Biochemist: The target is a DNA mismatch repair protein MutS-like N-terminal domain-containing protein: MKIDEKLDLLNQYQGILLFREGLFLRAYNQSAYILNEILGQQLKLKFYQAAGARNQWIVKCGFPANKINERLPGAALTSFGYRIAGDFDLTDYGQWFGRRCLEENEMNEMAKADSESLLTTSRRRRSSRCI

The starting design is a 69-residue minibinder: QYPYVLFAENPRTFSIMMDAVSEVLRERRERGLGADGFFEELTERYIRLLERQGYPDAAERVRRAARNQ

The predicted pose of the binder on its target:
Amino acid sequence: MKIDEKLDLLNQYQGILLFREGLFLRAYNQSAYILNEILGQQLKLKFYQAAGARNQWIVKCGFPANKINERLPGAALTSFGYRIAGDFDLTDYGQWFGRRCLEENEMNEMAKADSESLLTTSRRRRSSRCI
Amino acid sequence: QYPYVLFAENPRTFSIMMDAVSEVLRERRERGLGADGFFEELTERYIRLLERQGYPDAAERVRRAARNQ
């Protein structure tokens, strides 16, 4: 399933969607927010721009698929992975997402500037000059 | 100074808010803008997109929250 198709499903679903990707189940966007900020799953988050989705900012996290019953008992099986219906409190999601995307974007711009500087100004520092 | 005005009540309005984030960040990068004024611009973009996408009641709730900050 392509990333834009996953986002289309997320735009229509109330709850958590989990997508089977190899050995992992992946959660995107509001599903990643719910897992970490509401359900306390402590999964590593990645904020990035998806080339397959017109460079939109997205967030993802995941866990091994064989942990589904341990982490999320009662998840319903689907053709693409799992789902959990629910009316989760997403009041803070927009501010959380906007802040994190802004922070990630700023870090990417600083890393790009540093890399360009290193390519143009690489010099060894000489040992001491006494003042 | 980051008010709780960026909220959505259903999956479609969350998608619109996500689009607003992507649009504003792309445009500010093209203009060489930093972080100053980001959330103000994001809020205005989100309201505009909600209206254009057929969610005028949601747009008014966001606008009202922004005025009360």

How does it sit?

Structural biologist: Its first helix runs from the target's N11 across Y93, F97 and W57 to E109. Its second helix rests two phenylalanines around the target's G98, and its opening loop reaches T91, G94 and Q95. All structures and outcomes here are computed predictions, not measurements.

Biochemist: Binder S22 hydrogen-bonds to the backbone of target W57. True or false: with S22N, predicted binding weakens.

Structural biologist: True. The mutant has no reliable pose. Asparagine may be too long to fit where the small hydroxyl meets that backbone.

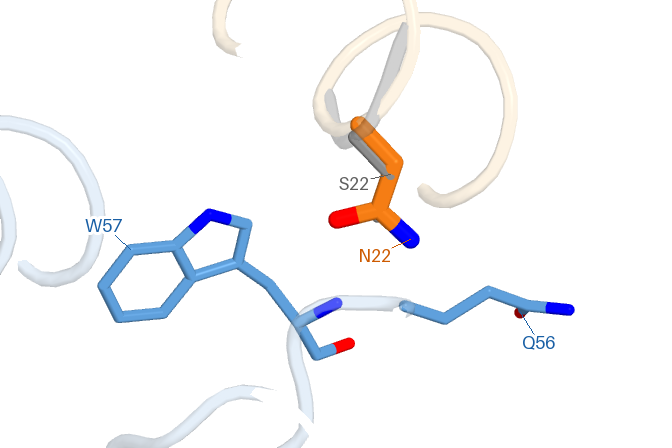
S22N overlaid on the earlier pose near target Q56 and W57, with the old side chain gray, the new one orange and target residues blue. These views use one predicted model apiece and draw its polar contacts as dashes; some don't hold up in repeat predictions, and the text doesn't count them.

Biochemist: Binder M18 lies against target N29, Y93 and F97. In what direction, if any, would M18N move predicted binding?

Structural biologist: Sharply upward, making this the best design so far. N18 keeps both aromatic contacts and hydrogen-bonds to Y93. A compact amide probably suits a site with both ring surfaces and a polar partner.

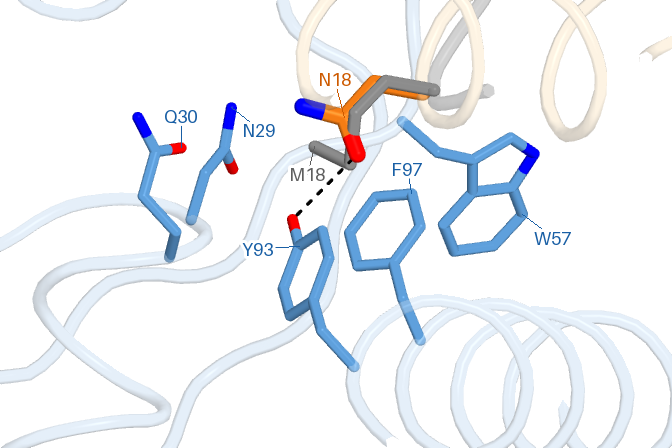
M18N with target N29, Y93 and F97.

Biochemist: Binder V21 nestles against target F97, G98 and C101. Is the V21N mutant predicted to be the better binder?

Structural biologist: No, far worse. Of those neighbors, asparagine keeps only F97. Burying an unpartnered amide in this nonpolar patch is probably costly.

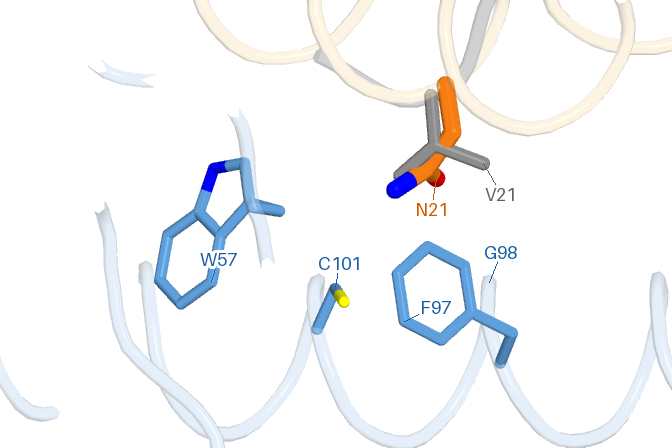
V21N with target F97, G98 and C101.

Biochemist: Binder F39 covers target Q95, G98 and R99. After F39Y, is the target bound more or less avidly?

Structural biologist: Less avidly, the predictions say. Tyrosine retains only R99, so accommodating its hydroxyl may shift the ring off the target helix.

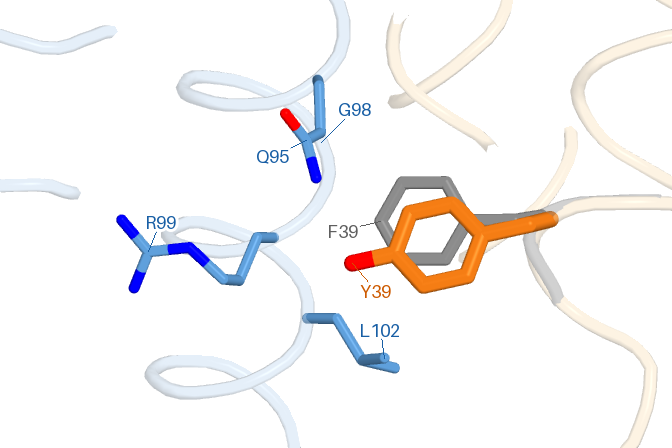
F39Y with target Q95, G98 and R99.

Biochemist: Binder P11 touches target N11, Q12, Y13 and Q14. What happens with P11A?

Structural biologist: Predicted binding deteriorates. Alanine loses Q14. Proline's ring likely fills this spot better and steadies the start of the binder's helix.

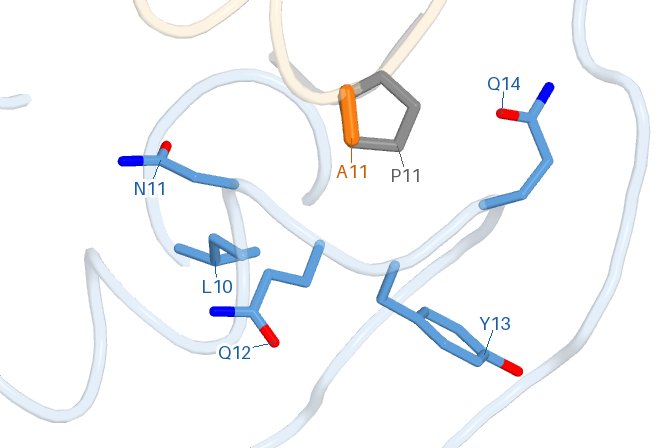
P11A with target residues L10 to Q14.

Biochemist: Binder N18 contacts target F97 and hydrogen-bonds to Y93. Gain, loss or no change from N18F?

Structural biologist: A large predicted loss, with no dependable placement of the binder. Phenylalanine cannot make that hydrogen bond and probably crowds the target's rings.

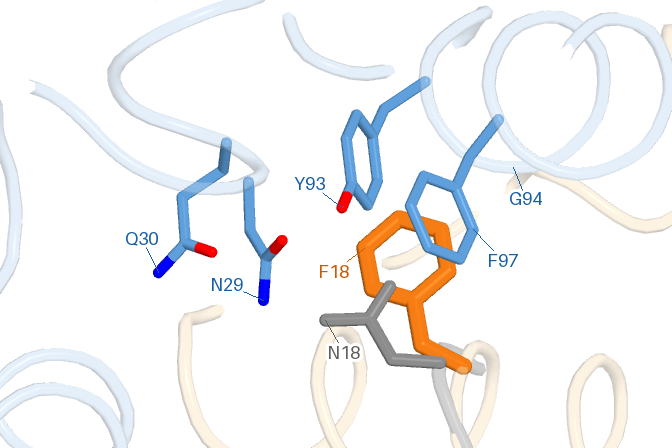
N18F overlaid on the earlier pose near target Y93 and F97.

Biochemist: Binder R12 only grazes target N11. True or false: R12M lowers predicted binding.

Structural biologist: False; it binds about as well. Methionine also just brushes N11, suggesting that the charge matters little here. We keep arginine.

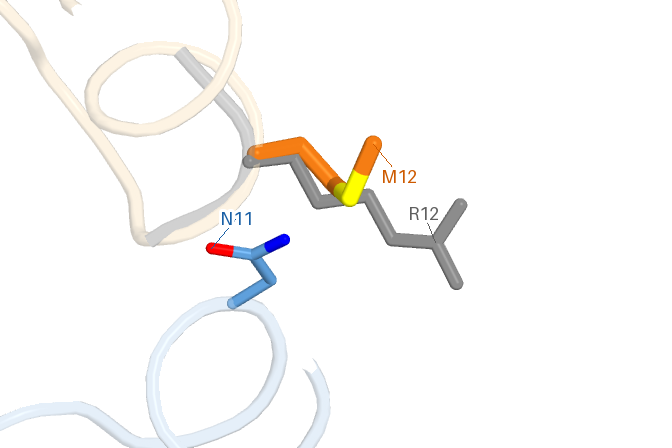
R12M beside target N11.

Biochemist: Binder L25 meets target W57, C101 and L102, while F39 covers Q95, G98 and R99. Which way would L25I plus F39L move predicted binding?

Structural biologist: Downward. I25 keeps those contacts and adds target N105, but L39 holds only Q95. Losing the ring's coverage is a plausible cause, though the substitutions cannot be separated.

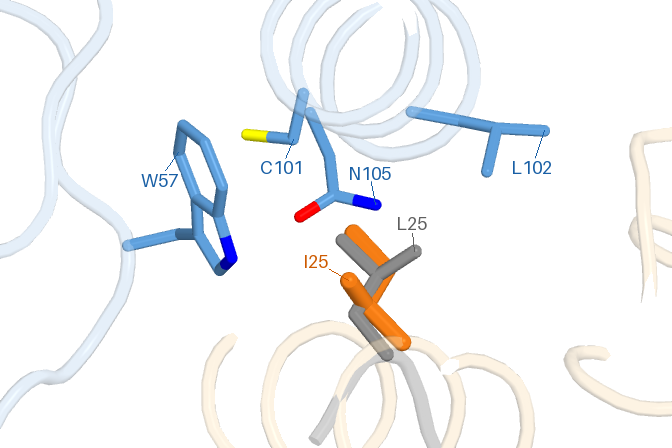
L25I with target W57, C101, L102 and N105.

Biochemist: Back at binder P11, against target N11 through Q14, is P11D predicted to bind better?

Structural biologist: No, much worse, despite new hydrogen bonds to the backbone of target Y13 and Q14. Stripping water from a carboxylate may cost more than they return, and proline's rigidity is gone again.

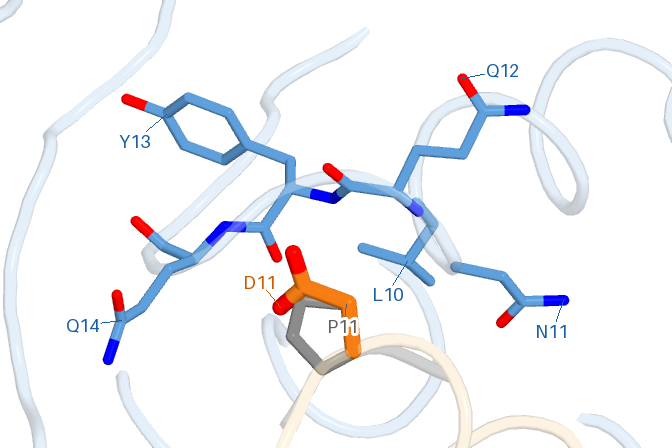
P11D with target residues L10 to Q14.

Biochemist: Binder L6, in the opening loop, leans on target G94. Does L6Q bind more or less avidly?

Structural biologist: More avidly, by prediction, so it joins M18N in the best design so far. Q6 merely skims target T91, while binder F14 trades target Q30 for Y93. Glutamine may tolerate a partly exposed position better, but the contacts give no clear explanation.

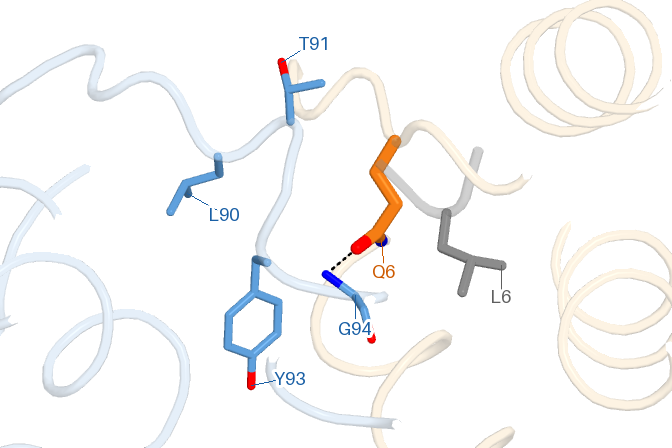
L6Q near target T91 and G94, with the old binder overlaid on the new pose.

Biochemist: Binder F7 now has no consistent target contact. What happens with F7V?

Structural biologist: Predicted binding stays level. Valine finds no lasting partner either, so the ring seems dispensable. The best design so far stands.

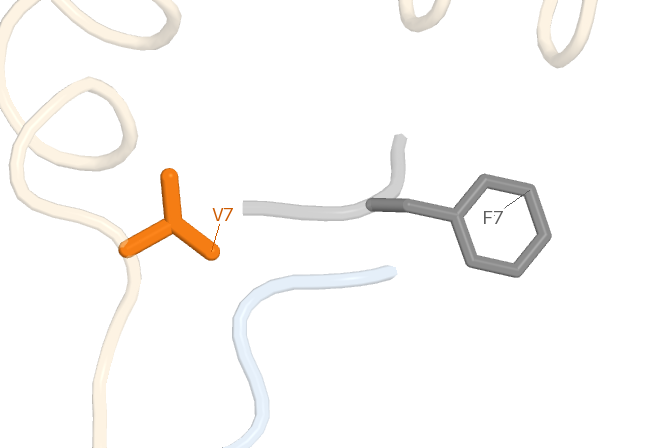
F7V, with the old binder overlaid on the new pose and no target residue close enough to draw.

Biochemist: Binder A35, between the helices, touches target L102. Gain, loss or no change from A35P?

Structural biologist: Essentially no predicted change. Proline keeps L102 and adds target E106, but that peripheral contact apparently buys little. Alanine stays.

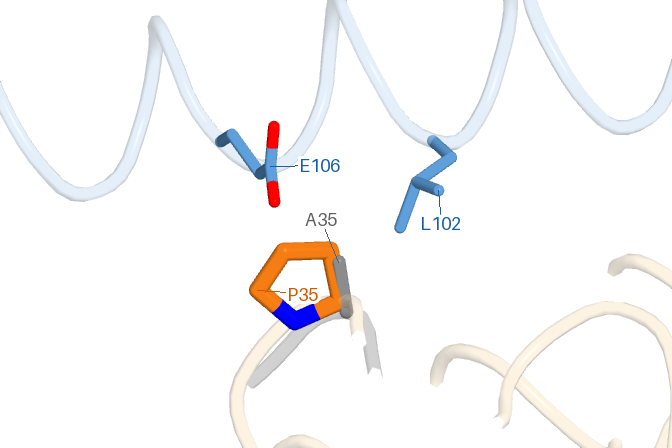
A35P with target L102 and E106.

Biochemist: Binder N18 meets target Y93 and F97. Binder R29 forms a salt bridge with target E109, near the similarly charged K112. True or false: N18F with R29Y weakens predicted binding.

Structural biologist: True, greatly, and no convincing pose emerges. N18F did that alone, so this mutant says little about R29Y.

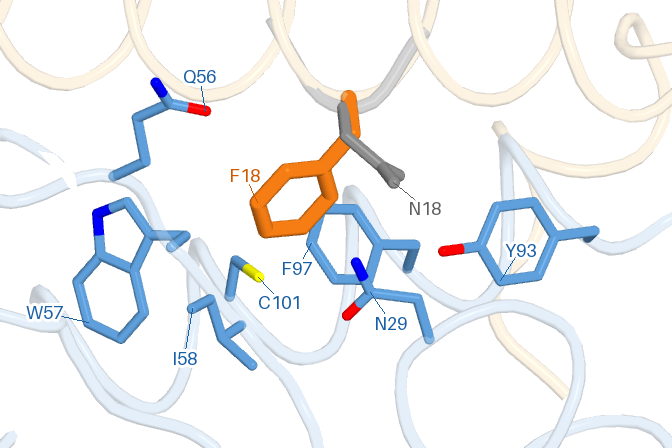
N18F overlaid on the earlier pose near target W57, Y93 and F97.

Biochemist: Binder D19 lightly brushes target Q56. Where would D19G move predicted binding?

Structural biologist: Downward. Glycine has no regular target contact. So faint a lost touch hardly explains this; glycine may instead loosen the binder's main helix.

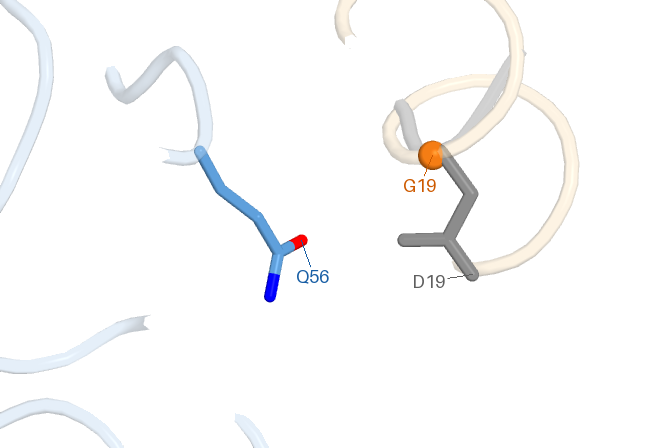
D19G beside target Q56.

Biochemist: Binder F7 lacks a stable contact, and F14 sits against target L90 and Y93. Is F7V with F14A predicted to bind better?

Structural biologist: Yes, and both carry forward. A14 keeps Y93, V7 reaches target T91 and binder Q6 reaches G94. Binder A8 gains contact with Y93 and a backbone-to-backbone hydrogen bond with T91. F7V alone was neutral, so removing the ring at 14 probably lets the loop settle closer, though valine may help in this combination.

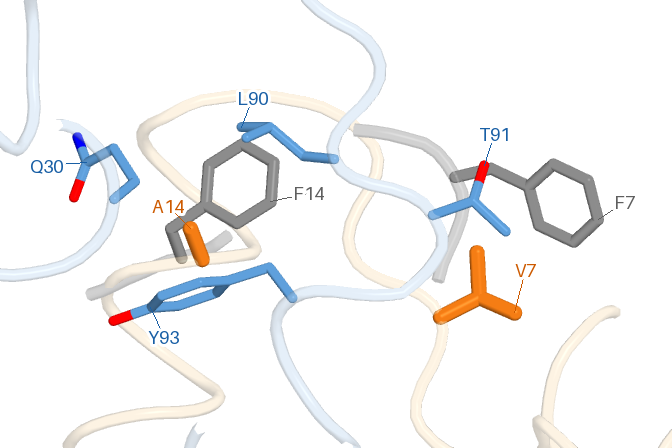
F14A and F7V with target Q30, L90, T91 and Y93.

Biochemist: Binder A14 touches target Y93, and N18 hydrogen-bonds to it while contacting F97. After A14F with N18Q, is binding more or less avid?

Structural biologist: Less avid, as modelled. F14 adds target Q30 and L90, and Q18 keeps the hydrogen bond and adds N29. But the binder's loop loses contacts with target L90, T91 and G94. That fits the ring displacing the loop, although the longer amide may share responsibility.

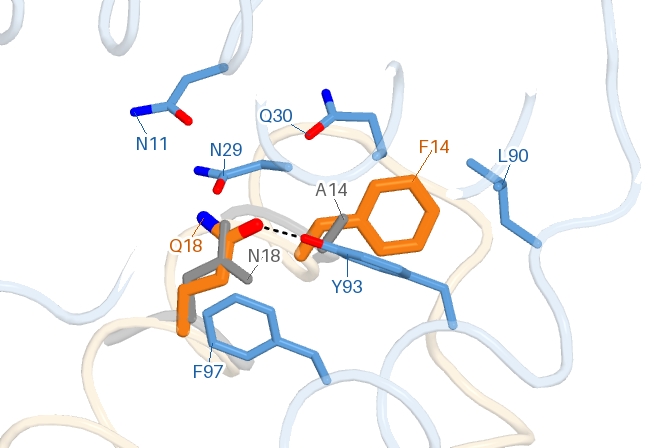
N18Q and A14F with target N29, Q30, L90, Y93 and F97.

Biochemist: Binder F38 spans target G98 and L102. What happens with F38L?

Structural biologist: Predicted binding deteriorates badly. Leucine holds only L102, binder V21 also loses G98, and the opening loop sheds contacts. Glycine leaves a hollow on the target helix that a flat ring probably covers better.

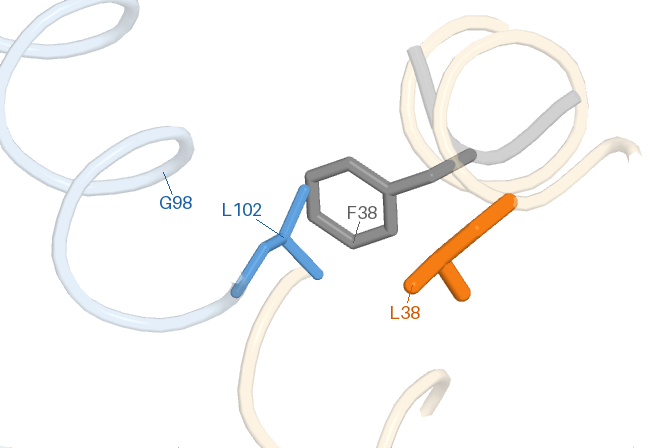
F38L with target G98 and L102.

Biochemist: For the same binder F38, over target G98 and L102, gain, loss or no change from F38I?

Structural biologist: A predicted loss, though smaller than with leucine. Isoleucine also keeps only L102, and binder F39 loses target Q95 and G98. Again the ring seems needed; the contacts don't explain why leucine fares worse.

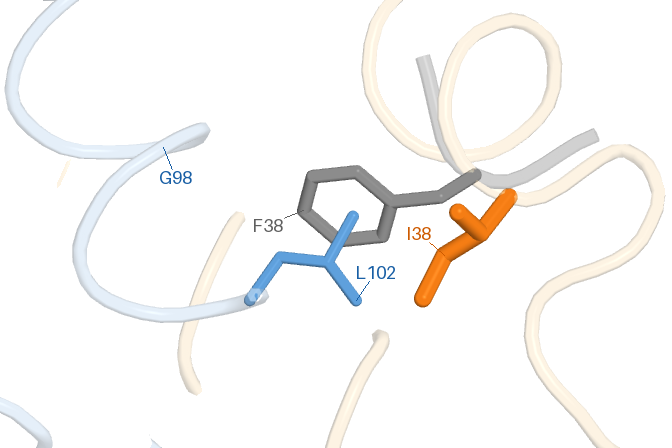
F38I with target G98 and L102.

Biochemist: Which design comes out best overall?

Structural biologist: The one carrying L6Q, F7V, F14A and M18N, with a confidently modelled interface and far better predicted binding than the start: QYPYVQVAENPRTASIMNDAVSEVLRERRERGLGADGFFEELTERYIRLLERQGYPDAAERVRRAARNQ

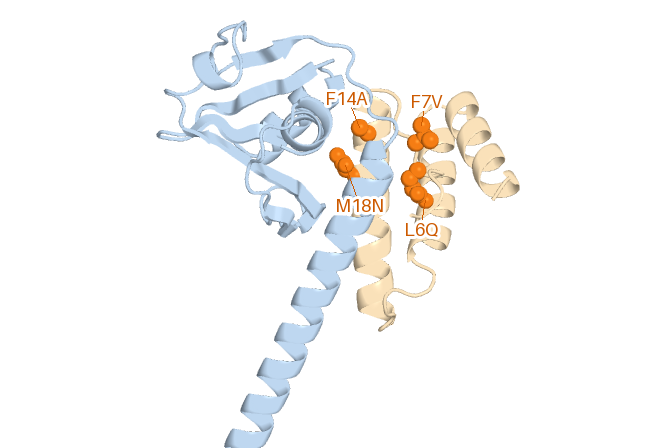
The final complex, with the target pale blue, the binder pale orange and side chains differing from the start as orange spheres.

Biochemist: So what does this target want from a binder?

Structural biologist: The predictions favor nonpolar cover along the target helix from F97 to L102: valine at binder position 21 and phenylalanines at 38 and 39, with L25 alongside. They favor small polar partners nearby: asparagine at 18 for target Y93, and serine at 22 for the W57 backbone. Proline suits 11, and glutamine suits 6. Alanine at 14, paired with valine at 7, appears to let the binder's loop meet the target's T91 backbone. Binder R29 retains its salt bridge to target E109, though its worth is not isolated.

They disfavor a bulky ring at 18, asparagine at 21 or 22, alanine or aspartate at 11, glycine at 19, aliphatic replacements at 38 and tyrosine at 39. Extra contacts alone are not enough: the predictions favor side chains that fit while letting their neighbors stay seated.